An isoleucine sits on an open strand of the bacterial arginine repressor, flanked by residues whose backbones can pair with another protein's strand. That is our site, and our binder is a 92-residue miniprotein.

Here is the target: MNKSTFQRQRLIANFIDSENVSSQNQLKGLLKKNQIFITQATLSRDLNELGAIKKRLKNGRLVYVLPKNQDNNAQFKISKKAIEDFVLDVQPVSNQVVVKTTTAAAKVIAESIDNLYIDNIVATIAGDNVVLIISNDESKAIEVAKTIESNIK

And here is the starting binder: SEAEFERQLALVRAALPVLMRLAAAEPGTTYQLRVRDPDGGLAVVPIAGLSSRDPDAVRERDPVDSVDEAVVDRVERELRRAYRELRRRRRQ

A model of the two together, with the target as the first chain:
């Protein structure tokens, strides 16, 4: 997945989670406000990849939702894909993990790591090409590095 | 818990010299610090002022060797403020 597709699908997931989105035209409008212009076919593919479904609200309206169980969590899937595509190297150093990314992907990767809820992360610091992860100690940093590496291949 | 937050803060504070070295080596880079509280809330703190040194002036001393305690104290205060605001918002 390229960087622009990751950003687009993340925005779609956020709109679905934060707003009562009832149509693809509404989503295209929200994406347009964010300078993203796509065809209906691309949006339909994005929704299928996210696992979005329609659910009836108490007032009878059908809105898009993202299933909450682990196998269908769209943000989890997007985050794993982003790590697979954008992370170049993962190296534990003392109680820290240095994650090198493709150009300007570090903030995207830091958000992806947040969305995976990986154990033993105290904090992350994202620049442009590097994410610095802070753990409690060296053994915990090694565990974090292994978890991130498992998503690269 | 307050004790867990204080431990997290101490670990972040200890990492600031490394971050200041990275910032000095890559002028113009902006940094985000992301700290997750145990209830699932996320504090995102933009780190300003780490890369504002004049590159020409910096070559006489390594920024790590001359860590400015005022910068460290400012970042710590910003983190405490962000954490208190996160807790006050009833974790929405």
């Amino acid at each position: 997945m390229n960087k622009s597709t990751f950003q687009r699908q993340r925005l779609i997931a956020n709109f679905i989670d934060s707003e009562n989105v009832s149509s693809q035209n509404q989503l295209k409008g929200l994406l347009k406000k964010n300078q993203i212009f796509i065809t209906q076919a691309t949006l339909s593919r994005d929704l299928n990849e996210l696992g979005a479904i329609k659910k009836r609200l108490k007032n009878g309206r059908l809105v898009y939702v993202l299933p909450k169980n682990q196998d269908n969590n769209a943000q989890f899937k997007i985050s794993k894909k982003a790590i697979e595509d954008f992370v170049l190297d993962v190296q534990p150093v003392s109680n820290q993990v240095v994650v090198k990314t493709t150009t300007a992907a570090a903030k995207v990767i830091a958000e992806s790591i947040d969305n995976l809820y990986i154990d033993n992360i105290v904090a992350t610091i994202a620049g442009d090409n590097v994410v610095l992860i802070i753990s409690n100690d060296e053994s915990k940093a090694i565990e974090v590095a292994k978890t991130i590496e498992s998503n690269i291949k | 818990s307050e004790a867990e937050f204080e431990r997290q803060l101490a670990l972040v504070r200890a990492a600031l010299p490394v971050l200041m070295r990275l910032a000095a080596a890559e002028p113009g880079t902006t940094y985000q610090l992301r700290v997750r509280d145990p209830d699932g809330g996320l504090a995102v703190v933009p780190i300003a002022g780490l890369s504002s040194r004049d590159p020409d002036a910096v070559r006489e001393r390594d920024p790590v060797d001359s860590v400015d305690e005022a910068v460290v104290d400012r970042v710590e205060r910003e983190l405490r403020r962000a954490y208190r605001e996160l807790r006050r918002r009833r974790r929405q």

Every structure and binding effect here is a computational prediction, and none is measured.

The isoleucine is the target's I125. The binder's first strand pairs with T124 and A126 on either side, while its first helix lies across the target's V122, I125 and I134. Each candidate mutates the parent, the best binder so far.

We begin with R34I. This strand arginine lies against the target's A110 and E111 and forms a salt bridge with D114. The candidate scores below the parent. Isoleucine keeps A110 and the backbone bond to T124 but gives up both acidic neighbours, which probably suit a long, positive side chain.

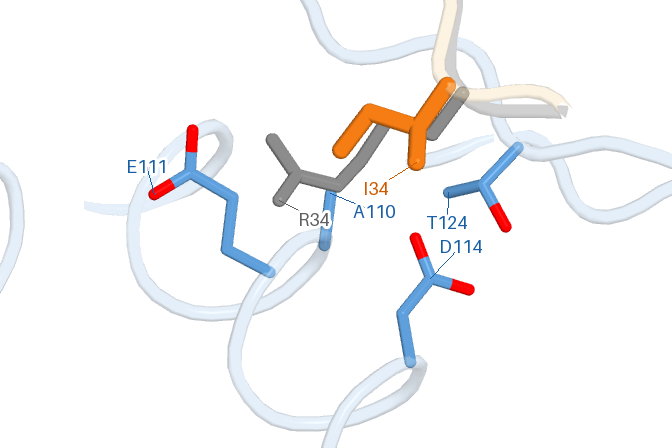
R34I near target A110, E111, D114 and T124, with the old side chain gray, the new one orange and target residues blue. These views use one predicted model apiece and draw its polar contacts as dashes; the discussion ignores those that don't recur across predictions.

In V18T/D62L, the helix valine only grazes the target's Q96 and L132, and the loop aspartate has no lasting target contact. The pair is predicted to be helpful and becomes the parent. Threonine, shaped like valine, rests on L132 and hydrogen-bonds to Q96. That bond is a plausible cause, though neither mutation is tested alone.

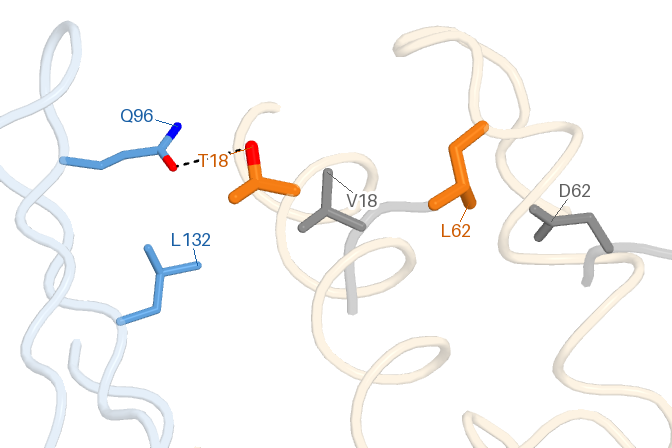
V18T/D62L, with target Q96 and L132.

L19T changes a helix leucine that leans on the target's I125. The predicted effect is negative. Threonine still reaches I125, but a smaller, more polar side chain presumably covers it less well.

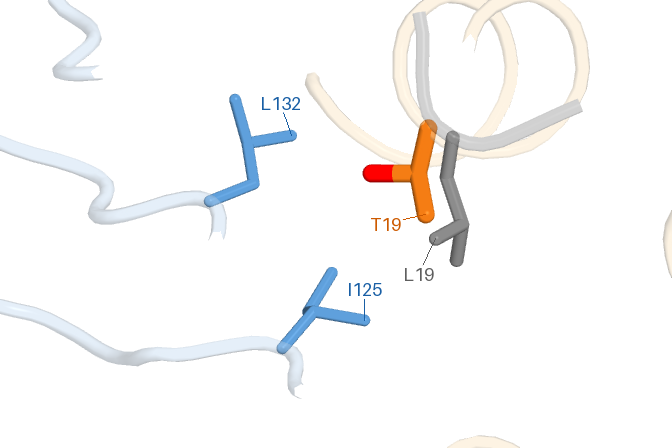
L19T beside target I125 and L132.

L19I/Q32F changes that leucine along with a strand glutamine, which touches the target's K107 and pairs with A126. This ranks far lower. Both positions keep their partners, and isoleucine adds the target's L132, while the binder's R36 trades target Y117 for a salt bridge to D114. These contacts don't explain so large a drop or single out either mutation.

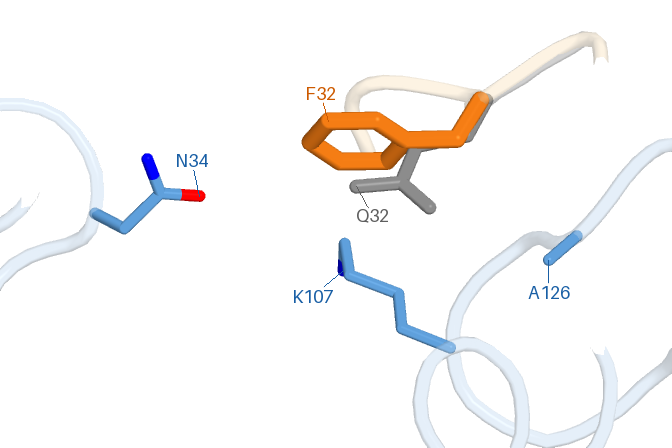
Q32F with target K107 and A126.

What about L19Q, again replacing the leucine on target I125? We get a large predicted loss. Glutamine touches the target's I125, V130 and L132 and hydrogen-bonds to the backbone there, but the binder's T18 loses its bond to Q96. Burying an amide among hydrophobic side chains may cost more than the new bonds return.

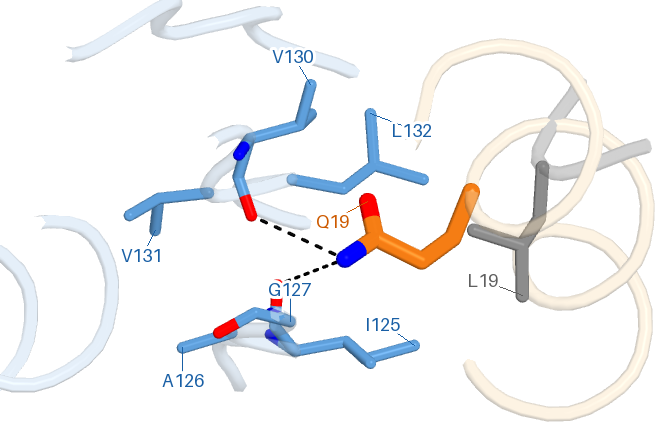
L19Q among target I125, V130 and L132.

Y31W takes us to a loop, where tyrosine lies over the target's I125 and G127. It scores above the parent, and we carry it forward. Tryptophan keeps both contacts and adds A126 and V130, so its broader ring seems to cover this patch more fully.

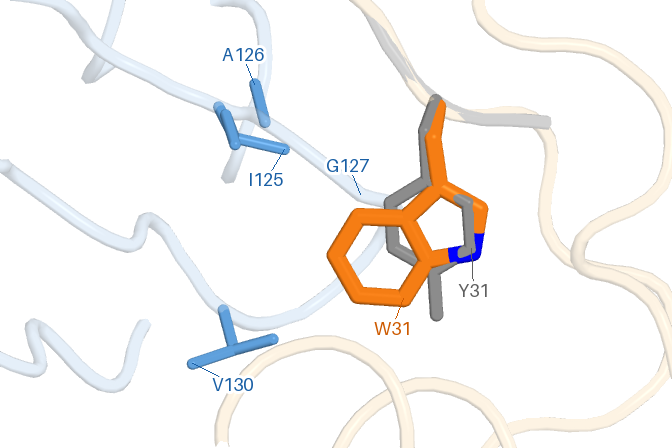
Y31W over target I125, A126, G127 and V130.

S66G alters a loop serine with no regular partner on the target. It is predicted to be harmless, but brings no gain and is not kept. Glycine finds no partner either, and the contact shifts elsewhere apparently amount to little.

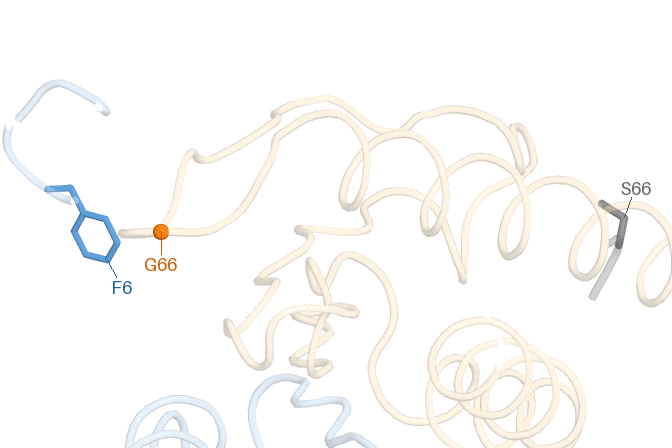
S66G, with target F6.

W31Q replaces the tryptophan spanning the target's I125, A126, G127 and V130. The candidate scores far below the parent. No reliable pose emerges, so we can't describe new contacts, though losing that broad hydrophobic face is a likely cause.

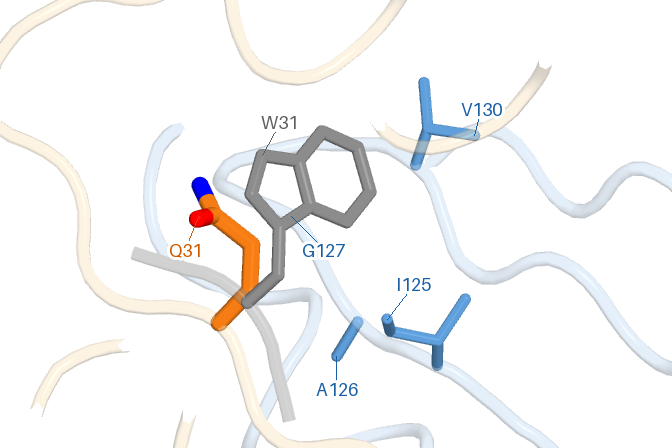
W31Q, with target I125, A126, G127 and V130.

E78A changes a glutamate in the binder's third helix, outside the interface. The predicted effect is positive, and this becomes the parent. Alanine also stays off the target, while the binder's I47 now meets target I125. The effect may be indirect, but the contacts don't show how.

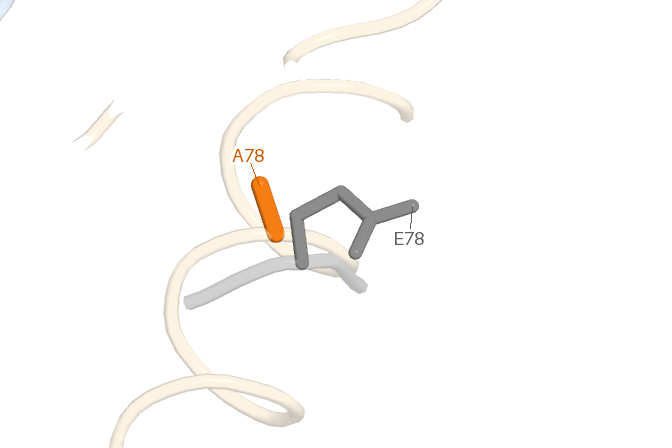
E78A, with no target residue close enough to draw.

W31M/Q32L changes both the tryptophan over the target's I125 patch and the glutamine beside K107. The pair is predicted to be very harmful. Leucine preserves the glutamine's contacts, whereas methionine loses I125 and V130. Given W31Q, we might suspect the missing ring, although this candidate doesn't isolate it.

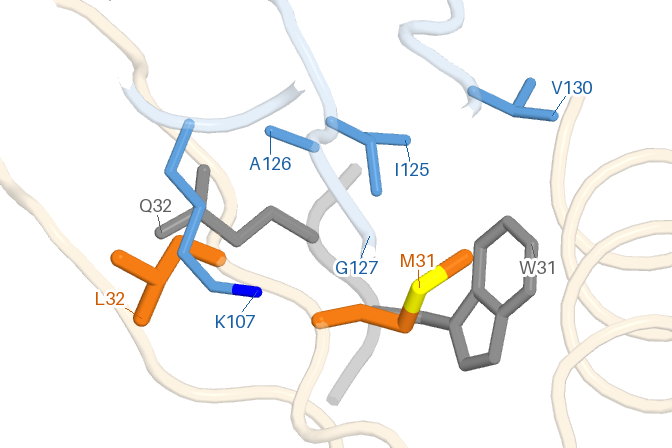
W31M/Q32L with target K107, I125, A126, G127 and V130.

Back on the first helix, L22Y replaces a leucine resting on the target's V130 and L132. It ranks about level, so the parent stays. Tyrosine keeps V130 and exchanges L132 for V98 and K100, perhaps an even trade.

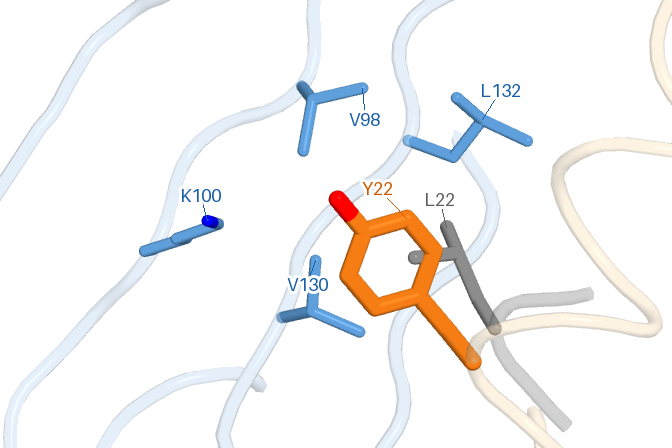
L22Y among target V98, K100, V130 and L132.

A14E lengthens a helix alanine that just brushes the target's N95 and Q96. The predicted effect is neutral, and we keep alanine. Glutamate settles against N95 without a hydrogen bond, which seems to add little.

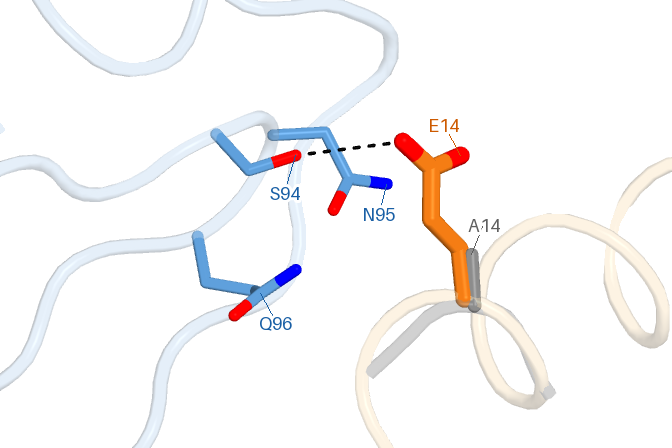
A14E near target S94, N95 and Q96.

L11I/L19Y changes two helix leucines, the first on the target's V122 and N136, the second now on I125 and L132. The result is a predicted loss. Isoleucine keeps its partners, but tyrosine loses L132, and the binder's R36 lets go of target D114. A poor fit at 19 would agree with the earlier variants, though L11I may contribute.

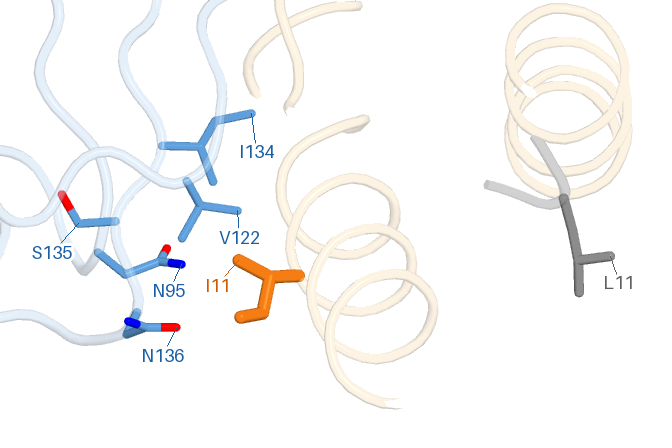
L11I near target V122, I134 and N136.

In T30E/Q32I, the loop threonine hydrogen-bonds to the target's K107 through both backbone and side chain, and the glutamine lies against that lysine. The candidate scores about the same and is set aside. The side-chain bond goes, but the backbone bonds to K107 and A126 survive, and the binder's loop gains bonds to target D128 and N129 that may compensate.

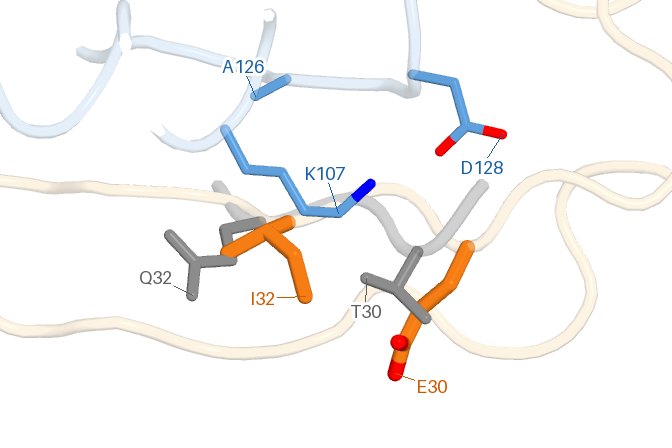
T30E/Q32I with target K107, A126 and D128.

E26D shortens a loop glutamate that touches the target's N129. There is no clear predicted change, and the parent stands. Aspartate scarcely reaches N129, suggesting that this contact is worth little.

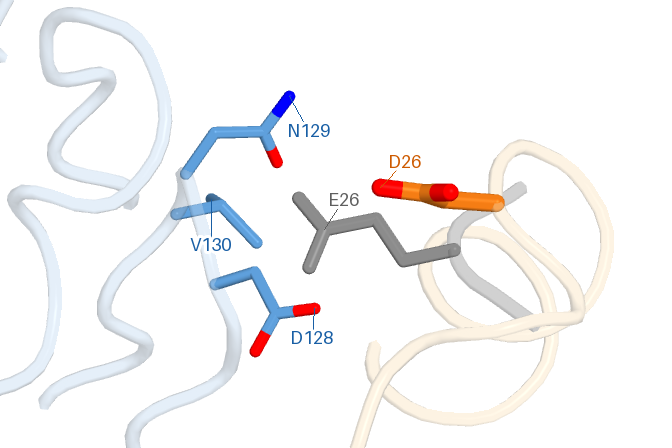
E26D near target D128, N129 and V130.

In R36K/I47Q, the strand arginine touches the target's D114 and Y117 and bonds to D114's backbone, while the loop isoleucine meets I125. The predicted loss is large. Lysine only skims D114, and glutamine has no stable hold on the target. Losing arginine's reach, the hydrophobic cover on I125, or both could be responsible.

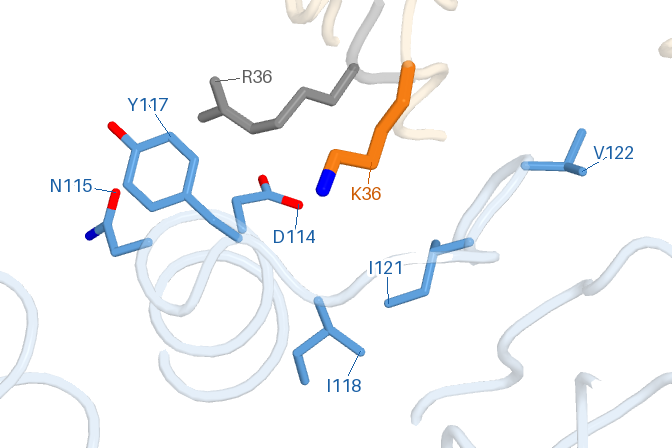
R36K near target D114, N115 and Y117.

E26A trims the glutamate beside the target's N129 to a methyl group. It is predicted to be harmless, and the parent is unchanged. Alanine has no persistent target contact, so, as with aspartate, the reach to N129 appears dispensable.

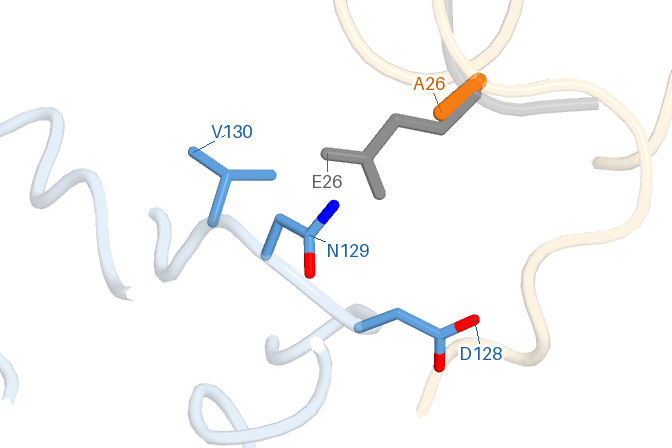
E26A near target D128, N129 and V130.

The best design, then, carries V18T/Y31W/D62L/E78A. It ranks far higher than the start, and its interface is predicted with confidence.

Here is its sequence: SEAEFERQLALVRAALPTLMRLAAAEPGTTWQLRVRDPDGGLAVVPIAGLSSRDPDAVRERLPVDSVDEAVVDRVERALRRAYRELRRRRRQ

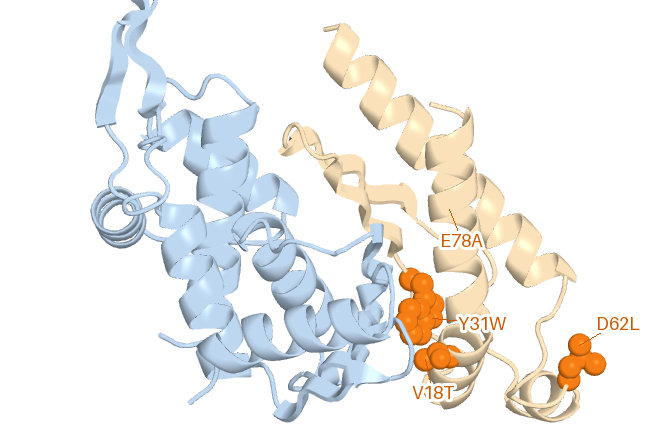
The final complex, with the target pale blue, the binder pale orange and side chains that differ from the start as orange spheres.

So what does this target want? The predictions favor a binder strand whose backbone at 32 and 34 pairs with the target's A126 and T124, with hydrophobic cover around the target's I125, V130 and L132. On the binder, that means a broad aromatic at 31, preferably tryptophan, and leucine at 19, while 22 accepts leucine or tyrosine. They favor arginine at 34, facing the target's acidic E111 and D114. Threonine at 18, arginine at 36 and isoleucine at 47 also look useful, though only paired mutations support them, and alanine at 78 is favored without touching the target.

Binder positions 14, 26 and 66 tolerate the changes tried. What the predictions discourage is a polar side chain at 19, giving up the ring at 31, or removing the positive side chain that reaches the target's D114 from position 34.